Nanobody substitutions against an ArsR family regulator from Acidaminobacter

The target was an ArsR family transcriptional regulator from Acidaminobacter, or possibly one domain of it: MLATLKSLCDENRLRLFNILMHYELCVCEIEVLLGLSQSNVSRHLGILRNQKLISGAKDGQWVHYKVDERFSEENALLIAYLRQGFEREPVFVEDLEKCKVYKESNLSCQDITSDKGSVEAYIQTRVSGQTGKRI

The starting binder was a nanobody (VHH): QVQLVESGGGLVQAGGSLRLSCAASGSIIRIYNMGWYRQAPGKQRELVATILSNGAIGYADSVKGRFTISRDNAKNTVYLQMNSLKPEDTAVYYCRHGVQIGGEFPPYWGQGTQVTVSS

A model of the two together, with the target as the first chain:
Amino acid sequence: MLATLKSLCDENRLRLFNILMHYELCVCEIEVLLGLSQSNVSRHLGILRNQKLISGAKDGQWVHYKVDERFSEENALLIAYLRQGFEREPVFVEDLEKCKVYKESNLSCQDITSDKGSVEAYIQTRVSGQTGKRI
Amino acid sequence: QVQLVESGGGLVQAGGSLRLSCAASGSIIRIYNMGWYRQAPGKQRELVATILSNGAIGYADSVKGRFTISRDNAKNTVYLQMNSLKPEDTAVYYCRHGVQIGGEFPPYWGQGTQVTVSS
């Protein structure tokens, strides 16, 4: 229990865990969606993966991550608590809005590795600056 | 070498229109993504509009409904139709293309074209 709670005691790691509760994503997608560097994302993924909160599976040439199914089943009360908290805090809501826009765009890890800046710009136009400025 | 050249800028009265063009030339296999950015004096460069290779289009909130991005792949050219111009649209406008060169997609920027909207 303590190791699990410690692995979640970081705002950016909570942001990462939240989006992986809803989507299966590769490192470059997480970088774009959260606005974090590759090294930062990889470090957070390593912490969560070492404690088995998330799992990775190879899909083509990229590893895609999601919340581990066994972890979800064994920790359902914790997941429910976190979900309620995430839904009430703007930073987590905004992260999921970006994920929704991204998934609806039919873009992929290949598009990001090819031209990250254009993908970031597109997402920015669709999630609206007004939503971000409300906070 | 890839070169991007913007044209169509100038001085216009508020409420008027301009059409910007950005032509790409050089050793290009394929233009991938296209976009327009602008920078007003003393401000950071900001996104205006983008059109991705899969056809997805996005606009900054400040220009939605007034500006239209389009592309002509045969001419390697992107356009920005700017209608209902306001003094706050005054800026240097830059085009940006993600351009395939061999096995890479480096971003290329134009030199910029001045747009001045007088009241």

The site was a mostly helical stretch near the target's C-terminus. The binder's CDR2 loop gathered around target Tyr122, while CDR1 and CDR3 met a polar patch at target Ser114, Asp115 and Ser118. Binder framework residue Leu47 lay against target Ala121 and Thr125.

Every complex here was modeled, and every binding outcome was a prediction from those models rather than a measurement. Residues are numbered sequentially along each chain, without an antibody numbering scheme. All substitutions were in the binder, and each set was applied to the working design, meaning the best one so far.

The first design carried Leu52→His/Tyr59→Phe/Gly98→Asp. Leu52 had packed against target Leu107, Ser118 and Tyr122, while Tyr59 had grazed target Thr125 and Gly98 target Asp115. This design ranked far lower than the start and had no reliable modeled pose. Histidine may have been too polar for its largely hydrophobic neighbors, or the new aspartate may have been repelled by target Asp115.

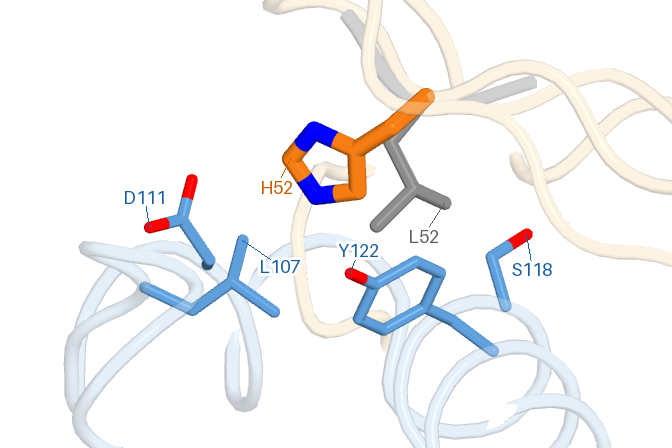
Leu52→His overlaid on the earlier pose, with the old side chain gray, the new one orange, and target Leu107, Asp111, Ser118 and Tyr122 blue. The close-ups each come from a single predicted structure, whose polar contacts are dashed; the text counts only contacts that most of the models share.

Next came Tyr32→Phe/Tyr59→Leu/Arg96→Ser. Tyr32 had hydrogen-bonded to target Asp111 and rested on target Ser114 and Asp115. Arg96 had formed a salt bridge with target Asp115 and a hydrogen bond to target Ser118. Predicted binding was greatly reduced, and the binder could not be placed with confidence. Losing both a hydroxyl and a positive charge opposite the target's aspartates was a plausible cause.

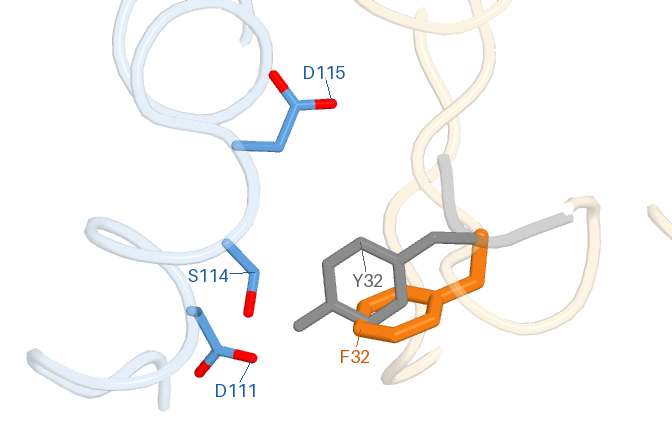
Tyr32→Phe beside target Asp111, Ser114 and Asp115.

Tyr32→Lys/Asn54→Ser replaced the same CDR1 tyrosine along with a CDR2 asparagine that had hydrogen-bonded to the backbone of target Ser105. The pair was computed to be strongly unfavorable, and no dependable complex emerged. Lysine could complement an acidic patch but lacks a flat ring for packing, and serine may have been too short to reach the backbone.

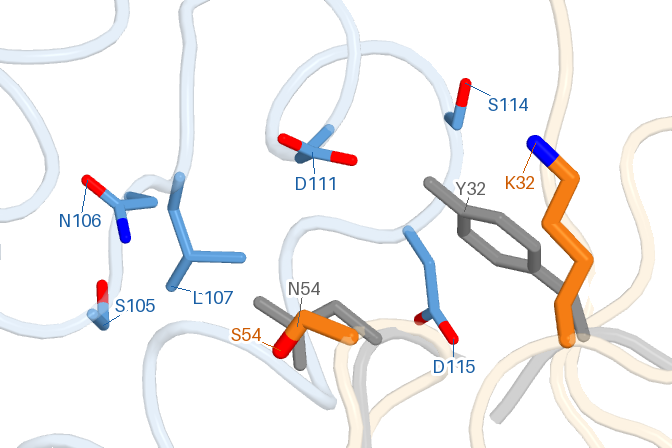
Tyr32→Lys/Asn54→Ser with target Ser105, Asp111, Ser114 and Asp115.

In Tyr32→Glu/Gly98→Arg, both original residues had touched target Asp115, the glycine only faintly. The result was far inferior by the score, with its placement unresolved. Glutamate probably suited the nearby target aspartates poorly, and arginine, despite its complementary charge, may not have fitted in the space of a glycine.

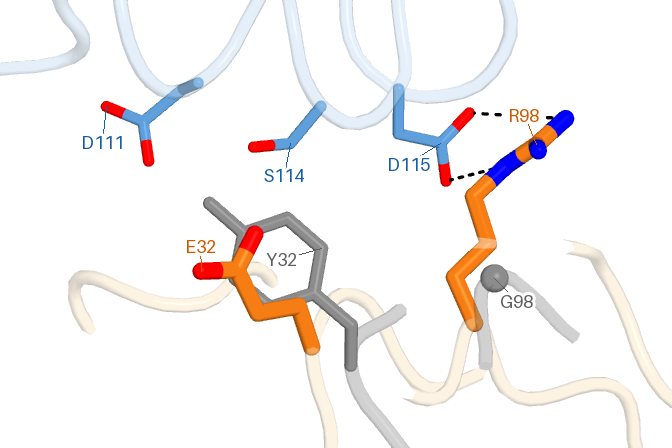
Tyr32→Glu/Gly98→Arg near target Asp111, Ser114 and Asp115.

Thr50→Asp/Gly58→Ser/Phe105→Pro altered CDR2 and CDR3. Thr50 had packed against target Tyr122, Gly58 had brushed target Tyr122 and Thr125, and Phe105 had rested on target Ser114. The combination was predicted to be highly deleterious. With no trustworthy pose the cause was uncertain, but burying a carboxylate against an aromatic ring is usually costly, and proline could have distorted CDR3.

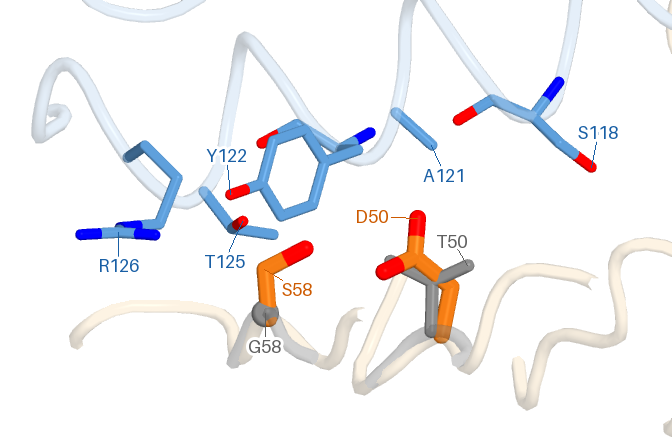
Thr50→Asp/Gly58→Ser overlaid on the earlier pose near target Tyr122 and Thr125.

Tyr32→Phe/Asn54→Ala/Gly58→Pro removed the groups that had hydrogen-bonded to target Asp111 and Ser105, and replaced the glycine beside target Tyr122. It ranked far below the working design and gave no convincing complex. The missing polar groups could have been responsible, as could the restriction that proline imposes on the backbone.

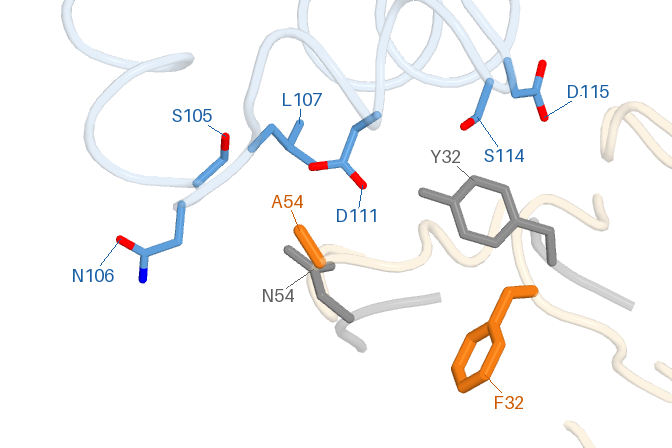
Tyr32→Phe/Asn54→Ala overlaid on the earlier pose near target Ser105, Asp111 and Asp115.

Tyr32→Asn/Gly58→Arg/Tyr59→Arg changed the partner of target Asp111 and the CDR2 residues that had skimmed target Thr125. Predicted binding was sharply reduced, and the new contacts could not be assigned. Adjacent arginines may have brought too much bulk and positive charge near target Arg126.

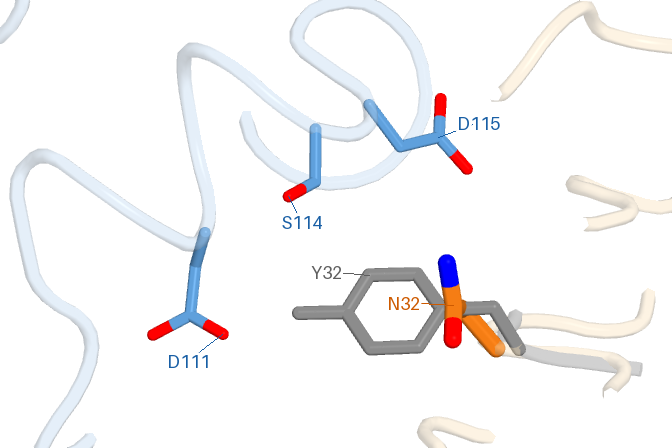
Tyr32→Asn overlaid on the earlier pose near target Asp111, Ser114 and Asp115.

Leu52→Ile/Phe105→Gln exchanged the leucine lying against target Leu107, Ser118 and Tyr122, and the ring lying against target Ser114. This design was markedly inferior by the score and lacked a credible pose. Isoleucine branches closer to the backbone than leucine, so shape may have mattered, although the loss of the aromatic ring could equally have explained the result.

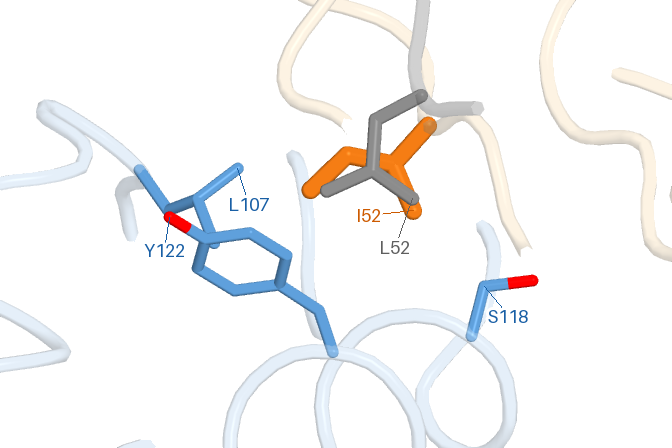
Leu52→Ile among target Leu107, Ser118 and Tyr122.

Thr50→Tyr/Gly58→His put rings in place of small residues that had bordered target Tyr122. The substitutions were computed to be very unfavorable, leaving the binder's position uncertain. The larger side chains may have held CDR2 away from the target helix.

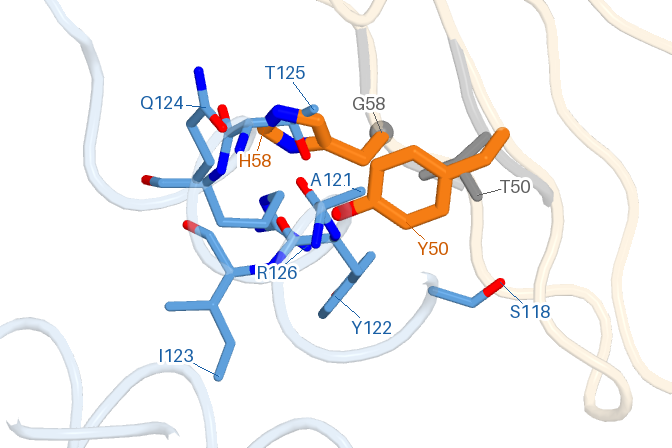
Thr50→Tyr/Gly58→His overlaid on the earlier pose near target Ala121, Tyr122, Thr125 and Arg126.

Gly58→Tyr/Arg96→Pro/Phe105→Gly replaced the glycine near target Tyr122, the arginine bonded to target Asp115 and Ser118, and the ring on target Ser114. It ranked much lower, with no well-defined complex. Proline could offer neither the charge nor the hydrogen bond donors of arginine, which was one likely cost. The starting sequence was still the working design.

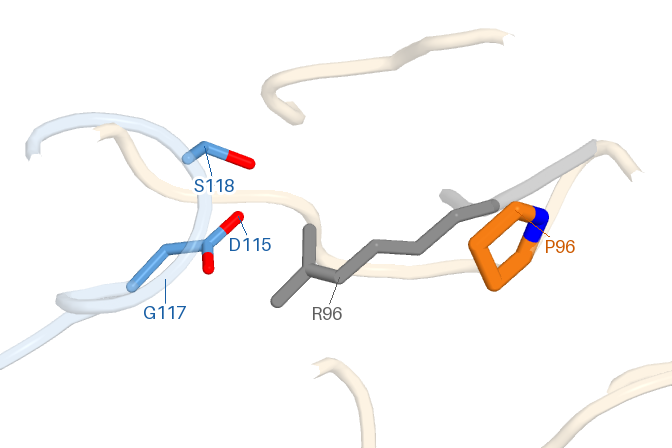
Arg96→Pro overlaid on the earlier pose near target Asp115, Gly117 and Ser118.

Tyr32→Met/Asn33→Tyr/Phe105→Leu centered on the polar patch. Asn33 had hydrogen-bonded to target Asp115 and touched target Ser118, while Tyr32 and Phe105 had both leaned on target Ser114. The set was predicted to be severely deleterious, and no reliable arrangement was found. A bulky tyrosine may have been unable to reproduce the short-range hydrogen bond of asparagine.

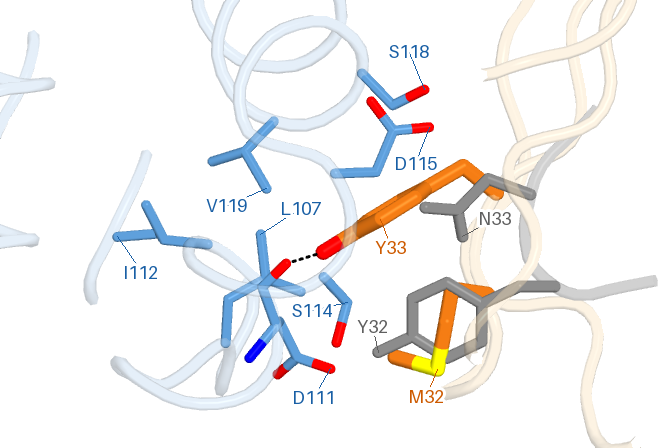
Tyr32→Met/Asn33→Tyr with target Asp111, Ser114, Asp115 and Ser118.

In Gly58→Ala/Pro106→Ala, the glycine had only grazed target Tyr122 and Thr125, and the CDR3 proline had made no lasting target contact. Predicted binding was improved, and this became the working design. Ala58 packed against target Tyr122, Thr125 and Arg126, whereas Ala106 still had no steady partner. The methyl group at position 58 probably filled a small gap against the helix, although neither substitution was tested alone.

Other contacts shifted as well. Binder Asn54 gained a hydrogen bond to the backbone of target Asn106, and binder Asp61 came to rest on target Gly129. Binder Tyr32 lost its hydrogen bond to target Asp111 and its packing with target Asp115, and binder Lys64 lost a hydrogen bond to the backbone of target Thr125.

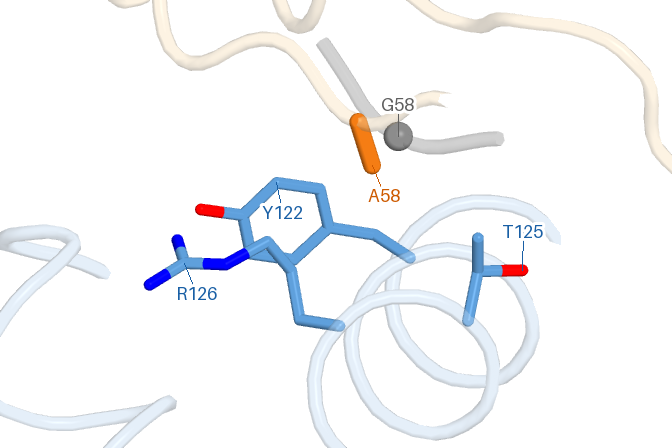
Gly58→Ala beside target Tyr122, Thr125 and Arg126.

Ile57→Thr/Arg96→His/Phe105→Leu was built on that background. Ile57 had lightly touched target Tyr122 and Arg126, Arg96 had bonded to target Asp115 and Ser118, and Phe105 had lain on target Ser114. By the score, the design was far inferior. Thr57 kept the same faint contacts and Leu105 packed against target Ser114 and Asp115, but His96 merely brushed target Ser118. Binder Leu47 also lost its packing with target Ala121. The likeliest cause was that histidine, shorter and mostly uncharged, could not replace the polar bonds of arginine.

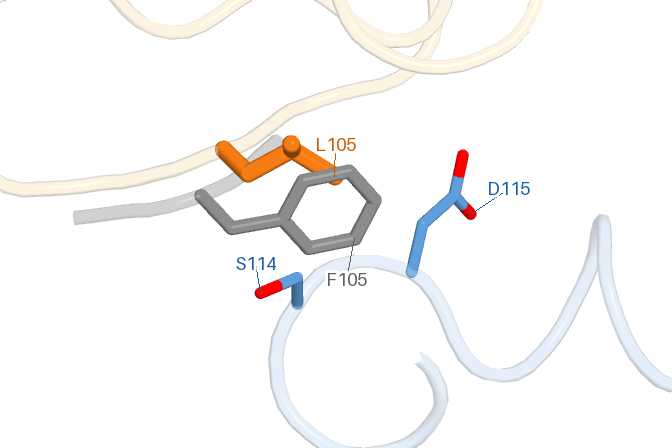
Phe105→Leu beside target Ser114 and Asp115.

Thr50→Arg/Ala56→Ser/Phe105→Leu changed small CDR2 residues that had packed against target Tyr122, along with the ring on target Ser114. It was computed to be strongly unfavorable and yielded no dependable pose. Aspartate, tyrosine and now arginine at position 50 had all appeared in much poorer designs, suggesting a preference for a small, uncharged side chain there.

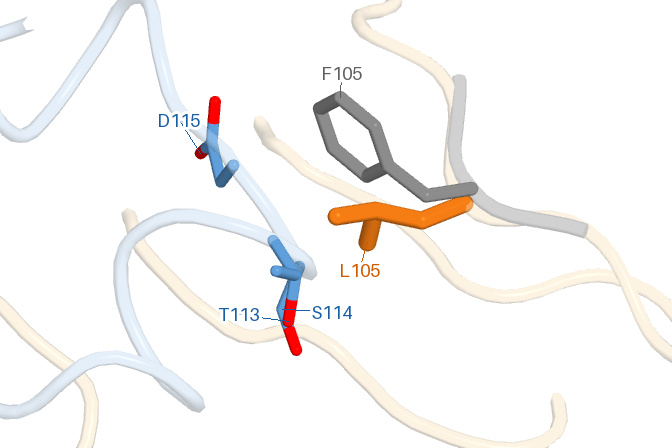
Phe105→Leu overlaid on the earlier pose near target Thr113, Ser114 and Asp115.

Ile28→Asp/Gln100→Lys/Pro107→Ala changed one CDR1 and two CDR3 residues, none of which had held a steady target contact. The set was predicted to be beneficial and was carried into the working design. Lys100 hydrogen-bonded to the backbone of target Thr113, while Asp28 and Ala107 found no regular partner. Binder Phe105 gained packing with target Thr113 and Lys116. Meanwhile, binder Tyr32 lost its packing with target Ser114, and binder Arg96 lost its salt bridge with target Asp115. The reach of lysine and the removal of a proline may have let CDR3 settle differently, but the credit could not be divided among the substitutions.

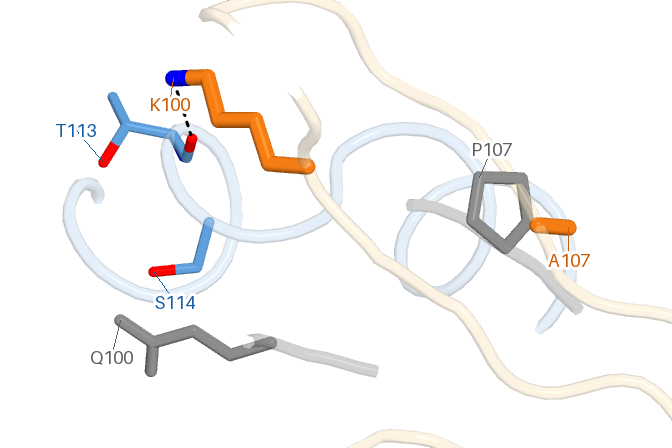
Gln100→Lys/Pro107→Ala with target Thr113 and Ser114, the earlier binder overlaid on the new pose.

Arg96→Leu/Val99→Lys/Lys100→Trp lay entirely in CDR3. Arg96 had hydrogen-bonded to target Ser118, Val99 had skimmed target Asp115, and Lys100 had bonded to the backbone of target Thr113. Predicted binding was heavily reduced, and the complex could not be modeled with confidence. Hydrophobic replacements for long, flexible hydrogen bond donors probably matched this polar surface poorly.

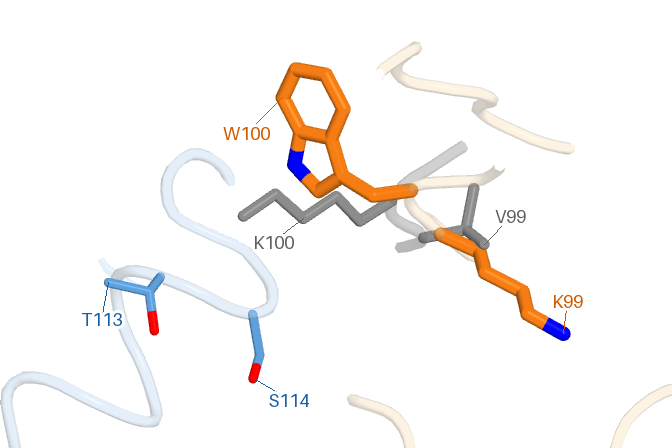
Val99→Lys/Lys100→Trp overlaid on the earlier pose near target Thr113 and Ser114.

Asn33→Leu/Ala58→Thr replaced the amide bonded to target Asp115 and the alanine set against target Tyr122, Thr125 and Arg126. The design ranked far lower than the working design, and its pose was uncertain. The leucine side chain cannot donate a hydrogen bond, and branched threonine may have overfilled the space that alanine occupied.

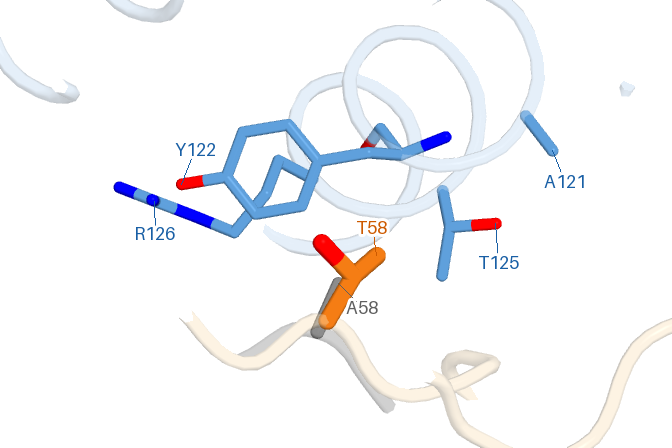
Ala58→Thr overlaid on the earlier pose near target Ala121, Tyr122, Thr125 and Arg126.

The best design overall therefore carried Ile28→Asp/Gly58→Ala/Gln100→Lys/Pro106→Ala/Pro107→Ala. It was far superior to the start by the score, and its interface was predicted with moderate confidence.

Its sequence was: QVQLVESGGGLVQAGGSLRLSCAASGSDIRIYNMGWYRQAPGKQRELVATILSNGAIAYADSVKGRFTISRDNAKNTVYLQMNSLKPEDTAVYYCRHGVKIGGEFAAYWGQGTQVTVSS

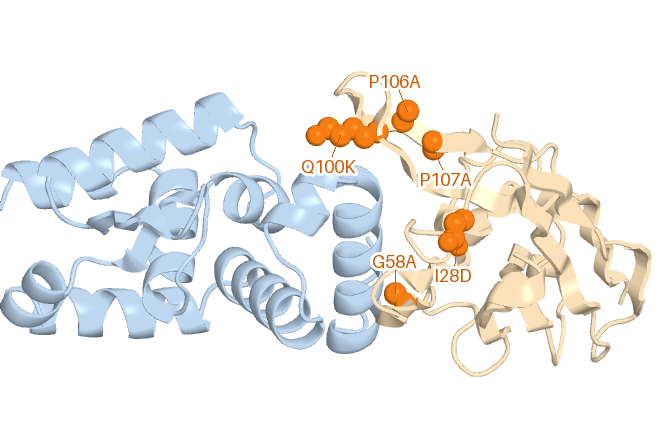
The final complex, with the target pale blue, the binder pale orange, and side chains that differ from the start as orange spheres.

Around target Tyr122, the predictions favored compact, uncharged binder side chains: Thr50, Ala56 and Ala58, flanked by the hydrophobic Leu47 and Leu52. Alanine suited position 58, whereas every larger residue tried there belonged to a much poorer design. Against the target's polar groups they favored hydrogen bond donors, with binder Asn33 meeting target Asp115, binder Arg96 meeting target Ser118, and binder Asn54 and Lys100 reaching the backbone of target Ser105 and Thr113, respectively. They also favored keeping the aromatic binder Phe105, which finally lay across target residues Thr113 to Lys116.

The predictions argued against bulk or charge at binder positions 50 and 58, and against replacing Asn33, Leu52 or Arg96. Designs that changed binder Tyr32 also fared badly, although its starting contacts were later lost in better designs, so those contacts did not fully explain its role. Because every substitution came with others, these preferences remained inferences. Overall, the predictions favored preserving the central contacts and making modest additions beside them.